# Minibinder variants against a Paenibacillus I42 family protein

The target is a protease inhibitor I42 family protein from Paenibacillus.

Target sequence: MNVNLINIETGKSFEITLNENTSTGYSWSYVTDEKGLSLESEYIKKSKTENEALVGRAHEKVFMFKAMNSGTYILTFNYSQPWDQGQKAAETKVYTVKIVKSYIKSCEQS

Starting binder: NEVVLEEEISEEELLEAIMEVLGRIYRSFLNGEDSYERAVARAYRLYDAVPAVLSDKVKRIVERAIDIIIAAMRKKDEEREGQ

Predicted complex (target, then binder):
């Protein structure tokens, strides 16, 4: 089973990095509860190996989320073609995100 | 600082998380935070997102839980619209 647990405090951010090859029309999209997780940024990480001849073929896609509210949330990524939303995704990644309130932060840190 | 490289969870733990999410969807509808249509869409989106990683047995448990919650929300929504 390909499911991972993420533990994080409210107000903190985390990154998910996924391999993507858009030359075939496939790209990653996500589904989650925006009340719990807010997308802060989405960008492509370019390879820097062996000159730049490999631009734009295969790359790492990065999604950065901020933890908004405590609770348990599911964050799902689907690797699919945008025009074929009714078909089963070629790949699916599921994360269980447990967000806890940063209660202790207000106590003495001295 | 490493991006969180998390432990893999059991299917039982994933089922527990799914049930908690479904419960939150239901409560958000009951509290008036979500419309019936949005809550149903969220429930189906959840189902579409996780079955690829679930055993057939657990998939059926989730399917039934979703059907029950949607039926309950539909009945409540009809009461609100008729009143």
């Amino acid at each position: 089973m390909n499911v991972n647990l993420i533990n994080i405090e409210t107000g903190k951010s985390f990154e998910i990095t996924l391999n993507e090859n858009t030359s075939t029309g496939y790209s990653w999209s996500y589904v989650t509860d925006e009340k719990g997780l807010s997308l802060e940024s989405e960008y492509i990480k370019k390879s820097k190996t062996e000159n730049e001849a490999l631009v734009g073929r295969a790359h790492e896609k990065v999604f950065m989320f901020k933890a908004m509210n405590s609770g348990t949330y599911i964050l799902t990524f689907n690797y699919s073609q945008p025009w074929d939303q009714g078909q089963k995704a070629a790949e699916t990644k599921v994360y269980t995100v447990k967000i806890v309130k940063s209660y202790i932060k207000s106590c003495e840190q001295s | 600082n490493e991006v969180v490289l998390e432990e893999e969870i059991s299917e039982e733990e994933l089922l527990e998380a799914i049930m908690e999410v479904l419960g939150r969807i239901y409560r958000s509808f009951l509290n008036g935070e979500d419309s019936y249509e949005r809550a149903v869409a969220r429930a189906y989106r959840l189902y579409d997102a996780v079955p690829a990683v679930l055993s057939d047995k657990v998939k059926r448990i989730v399917e039934r839980a979703i059907d029950i919650i949607i039926a309950a929300m539909r009945k409540k929504d009809e009461e609100r619209e008729g009143q």

All structures and binding changes here are computed, and none is confirmed by measurement.

## Isoleucine 9 to asparagine, glutamate 20 to asparagine

Given these substitutions, the variant is expected to bind less well than the incumbent, the starting design. It cannot be placed confidently on the target. The incumbent's loop residue Ile9 packs against target Val3 and Leu5, while its Glu20, in helix 1, hydrogen-bonds to target Thr72. Asparagine may be too polar for the former site or too short for the latter.

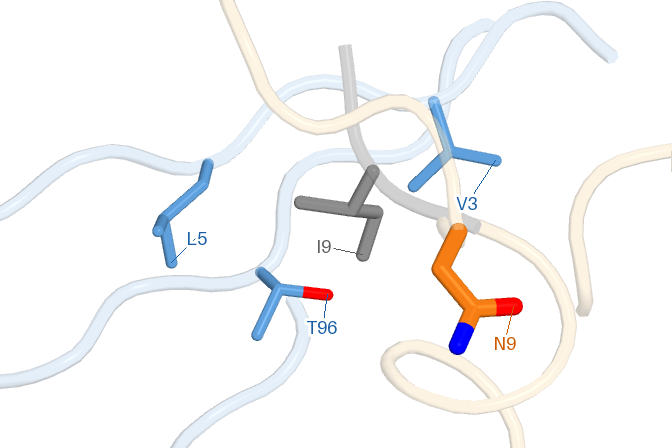
Isoleucine 9 to asparagine, overlaid on the incumbent's pose near target Val3, Leu5 and Thr96, with the old side chain gray, the new orange and the target blue. Each close-up shows one of several predicted models, with close polar atoms joined by dashes; a bond that most other predictions lack is treated as absent in the text.

## Leucine 30 to glutamate, aspartate 34 to alanine

This pair is probably indistinguishable from the incumbent, which stays. Binder position 30 makes no lasting target contact either way. Ala34 gives up the loop's salt bridge to target Lys35, suggesting that bridge is dispensable.

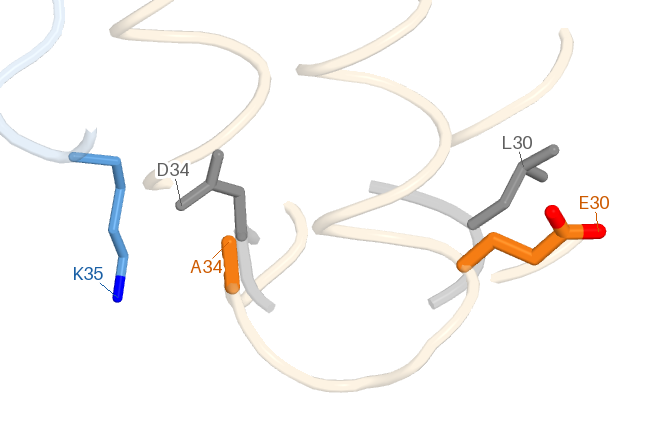
Aspartate 34 to alanine and leucine 30 to glutamate, with target Lys35.

## Glutamate 6 to asparagine, alanine 52 to proline

If the binder takes on these substitutions, its engagement will likely be impaired. No reliable pose emerges. The incumbent's strand residue Glu6 rests on target Asn4, and its Ala52 on target Thr92. Proline could distort helix 2, though either substitution may be responsible.

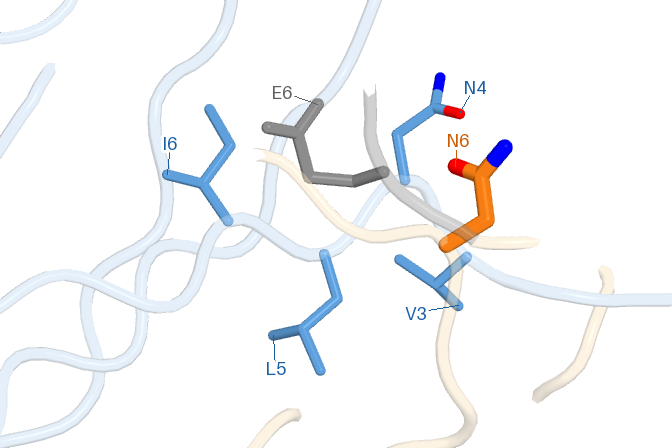
Glutamate 6 to asparagine, with target Val3, Asn4, Leu5 and Ile6.

## Alanine 17 to glutamate, isoleucine 18 to methionine

Should the binder carry these substitutions, its affinity is predicted to fall. The pose becomes uncertain. In the incumbent's helix 1, Ala17 grazes target Thr72, Ile74 and Thr96, and Ile18 packs against Ile74. A larger, charged residue at 17 may fit poorly beside this hydrophobic contact.

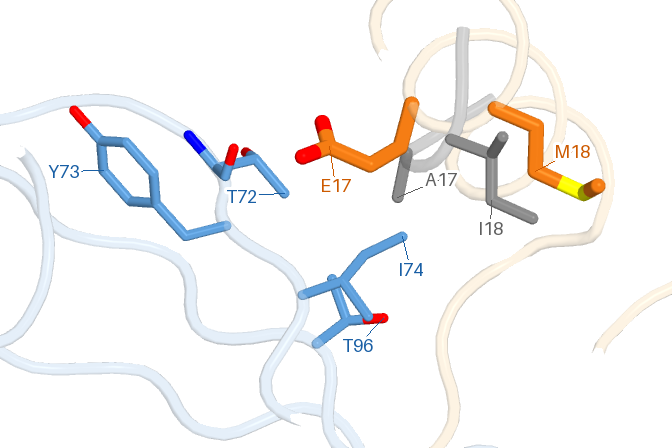
Alanine 17 to glutamate and isoleucine 18 to methionine, with target Thr72, Tyr73, Ile74 and Thr96.

## Glutamate 6 to leucine, glutamate 20 to methionine

Given these substitutions, the variant is expected to fall short of the incumbent. Its placement is unresolved. Both replace acidic side chains with hydrophobic ones, and binder Met20 cannot reproduce glutamate's hydrogen bond to target Thr72, a possible cause.

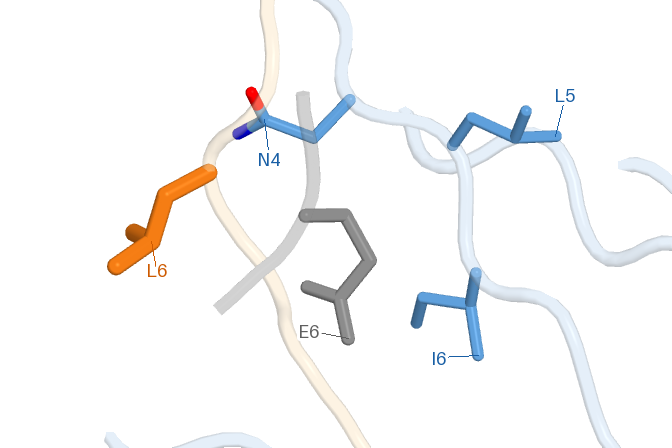
Glutamate 6 to leucine, overlaid on the incumbent's pose near target Asn4, Leu5 and Ile6.

## Isoleucine 9 to leucine, leucine 14 to glutamate

This combination probably binds about as tightly as the incumbent, which stays. Binder Leu9 loses the backbone hydrogen bond and packing with target Val3, but keeps Leu5 and reaches Thr96. In helix 1, Glu14 leaves target Met1, still touches Val3 and hydrogen-bonds to Thr96. The new contacts plausibly offset the losses.

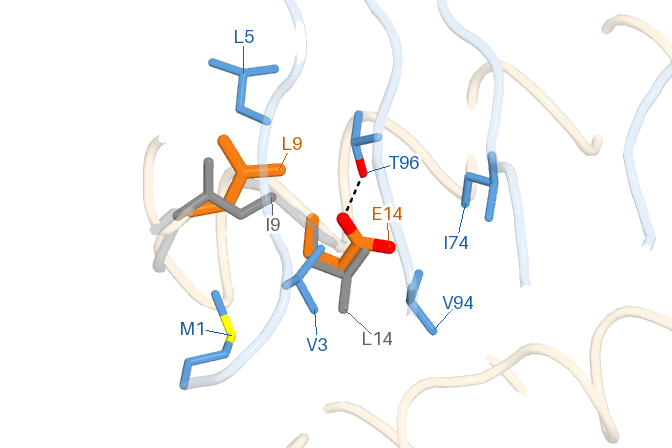
Isoleucine 9 to leucine and leucine 14 to glutamate, with target Met1, Val3, Leu5 and Thr96.

## Glutamate 6 to asparagine, leucine 14 to arginine

If the binder takes on this pair, its engagement will likely weaken. There is no trustworthy pose. Arginine may be too bulky where binder Leu14 meets target Met1 and Val3, but Asn6 also features in an earlier weaker variant.

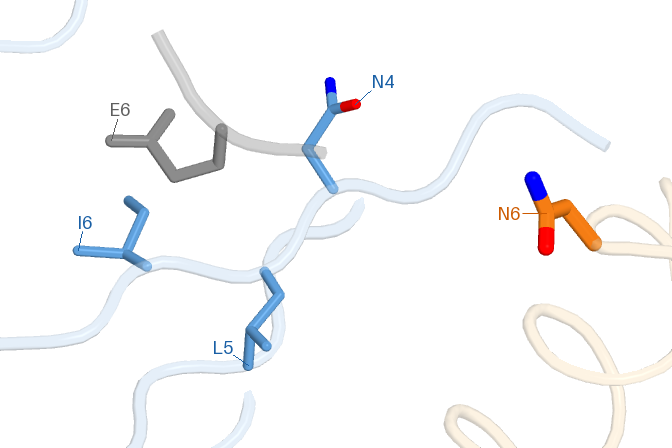
Glutamate 6 to asparagine, overlaid on the incumbent's pose near target Asn4, Leu5 and Ile6.

## Leucine 5 to proline, alanine 17 to serine

Should the binder carry these substitutions, its affinity is predicted to rise. Binder Pro5 brushes target Leu5 and Ile6, where leucine made no lasting contact. Ser17 turns a glancing contact into packing against target Thr96, although binder Ile18 and Val50 lose Ile74. Proline may stiffen the loop before the strand, and serine may fill a small gap. Both carry forward in the new incumbent.

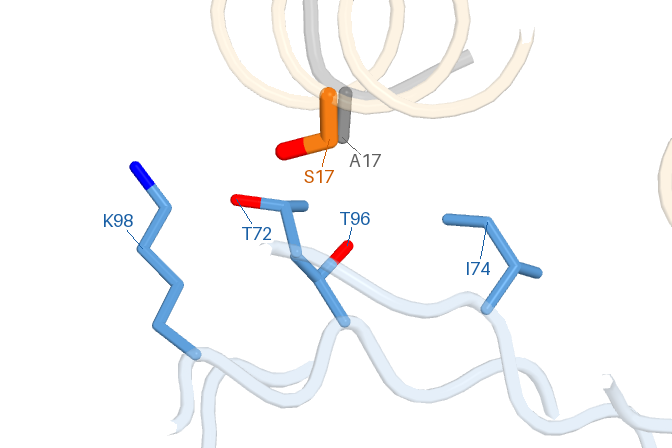
Alanine 17 to serine, with target Thr72, Ile74, Thr96 and Lys98.

## Glutamate 11 to tyrosine, glutamate 20 to serine

Given these substitutions, the variant is expected to trail the incumbent. It finds no dependable pose. The incumbent's Glu11, in helix 1, lies against target Met1, where a ring may fit badly. Serine at 20 may be too short to reach target Thr72.

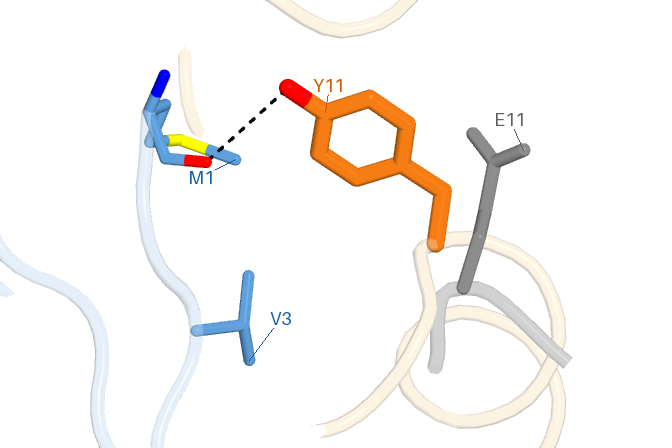
Glutamate 11 to tyrosine, with target Met1 and Val3.

## Glutamate 2 to tryptophan, glutamate 11 to aspartate

This pair is probably looser than the incumbent. The modelled placement is unreliable. Bulky tryptophan might disturb the backbone hydrogen bond between binder Glu2 and target Ser13, or the shorter Asp11 might miss target Met1.

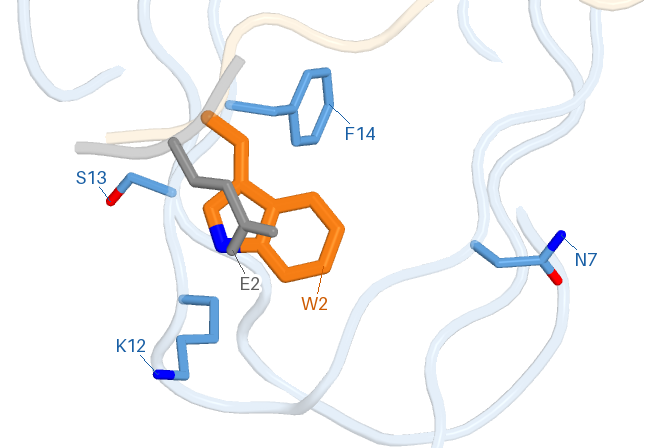
Glutamate 2 to tryptophan, with target Asn7, Lys12, Ser13 and Phe14.

## Serine 28 to arginine, alanine 49 to serine

If the binder takes on these substitutions, its engagement will likely be greatly enhanced. In helix 1, Ser28 only skims target Lys35, whereas Arg28 packs against it and forms a salt bridge with target Asp33. That bridge plausibly outweighs the repulsion from Lys35. In helix 2, Ser49 keeps alanine's packing and backbone hydrogen bond with target Thr76 and adds Val31. Binder Ile18 and Val21 also gain packing on target Ile74. This variant becomes the incumbent.

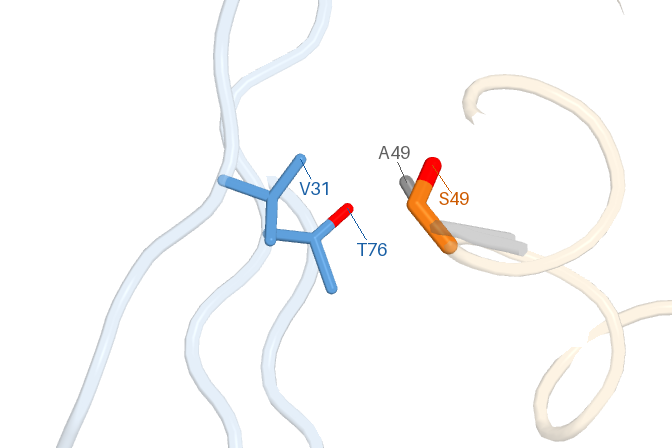
Alanine 49 to serine, with target Val31 and Thr76.

## Glutamate 11 to lysine, arginine 28 to asparagine

Should the binder carry these substitutions, its affinity is predicted to fall sharply. Binder Lys11 loses target Met1, while Asn28 loses the bridge to target Asp33 and scarcely reaches Lys35. A new bridge from binder Arg38 to target Glu34 appears not to compensate. This fits a need for a long, positive side chain at 28, without isolating it.

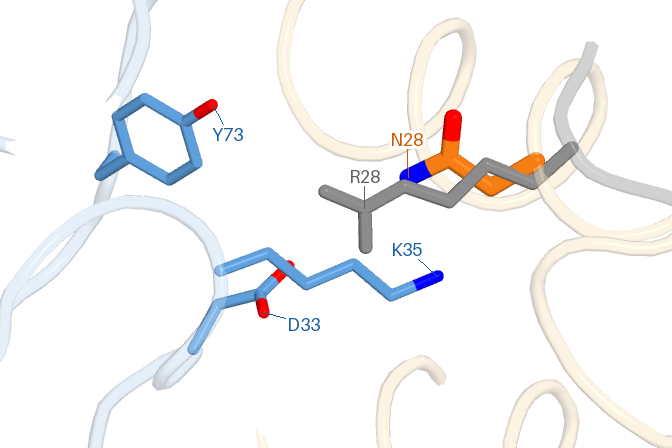
Arginine 28 to asparagine, with target Asp33, Lys35 and Tyr73.

## Glutamate 7 to glutamine, alanine 52 to proline

Given these substitutions, the variant is expected to bind more weakly than the incumbent. The binder's strand keeps its backbone hydrogen bond to target Leu5, but Gln7 no longer packs there. Pro52 sits closer against target Thr92, yet binder Ile18 loses target Ile74. Helix strain from proline would fit both variants that contain Pro52.

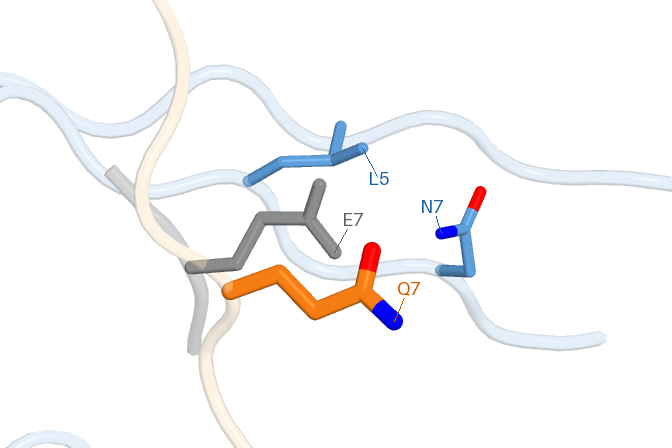
Glutamate 7 to glutamine, with target Leu5 and Asn7.

## Glutamate 2 to aspartate, isoleucine 9 to alanine

This pair is probably far looser than the incumbent. Binder Asp2 loses the backbone hydrogen bond to target Ser13. Ala9 retains its contacts with target Val3 but no longer reaches Leu5, suggesting that this hydrophobic patch needs a larger side chain.

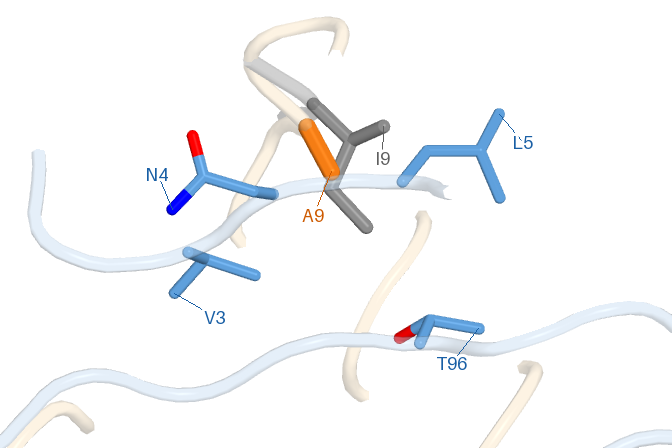
Isoleucine 9 to alanine, with target Val3, Asn4, Leu5 and Thr96.

## Glutamate 6 to glycine, asparagine 31 to serine

If the binder takes on these substitutions, its engagement will likely be enhanced. Binder Gly6 trades packing against target Ile6 and Tyr95 for a backbone hydrogen bond to Asn4. Glycine may let the strand settle in a way that asparagine and leucine cannot. Position 31 has no lasting target contact either way, but nearby binder Glu33 gains a salt bridge to target Lys35. The binder's Asn1, Glu2 and Val4 lose their contacts. Both substitutions pass into the new incumbent.

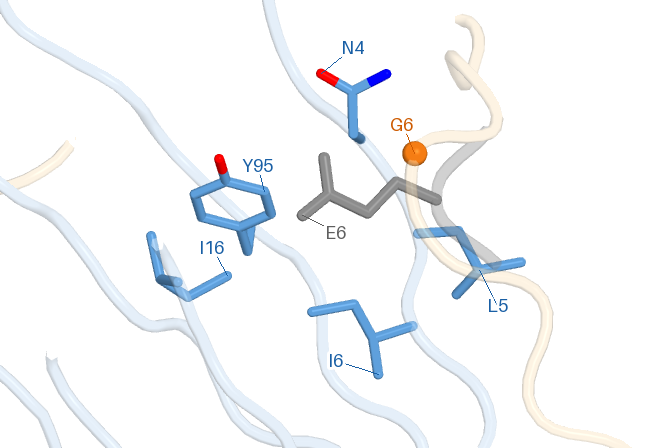
Glutamate 6 to glycine, with target Asn4, Leu5, Ile6 and Tyr95.

## Glutamate 8 to valine, leucine 14 to asparagine

Should the binder carry these substitutions, its affinity is predicted to drop steeply. It cannot be positioned with confidence. The incumbent's Glu8 only skirts target Met1 through Asn4, while its Leu14 packs against Val3. Asparagine may be too short and polar to keep that packing, which glutamate managed.

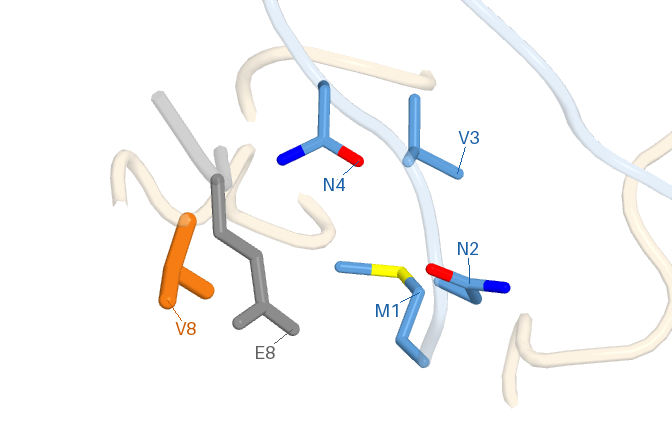
Glutamate 8 to valine, overlaid on the incumbent's pose near target Met1, Asn2, Val3 and Asn4.

## What the predictions favor

The best design carries Pro5, Gly6, Ser17, Arg28, Ser31 and Ser49. It has a confidently modelled interface and is predicted to bind far better than the start.

Final binder: NEVVPGEEISEEELLESIMEVLGRIYRRFLSGEDSYERAVARAYRLYDSVPAVLSDKVKRIVERAIDIIIAAMRKKDEEREGQ

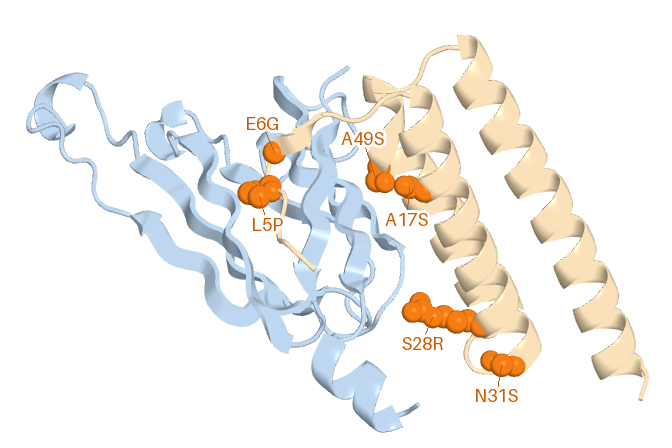
The final complex, with the target pale blue, the binder pale orange and side chains that differ from the start as orange spheres.

The predictions favor backbone hydrogen bonds from binder Gly6, Glu7 and Ile9 to the target's Val3–Leu5 strand. Position 9 suits a large aliphatic residue, and position 14 a side chain that packs against target Val3. Hydrophobic binder residues Ile18, Val21 and Leu46 cover target Ile74, and Val53 meets target Val3 and Val94. Serine suits binder positions 17 and 49.

On the polar side, the predictions favor binder Arg24 and Arg28 against target Asp33, Glu20 against target Thr72 and Lys98, and Glu11 beside target Met1.

They disfavor replacing binder Glu11, Glu20 or Arg28, a small or polar residue at 9, proline at 52, asparagine or leucine at 6, arginine or asparagine at 14, and glutamate at 17. Because every variant pairs two substitutions, these preferences remain inferences.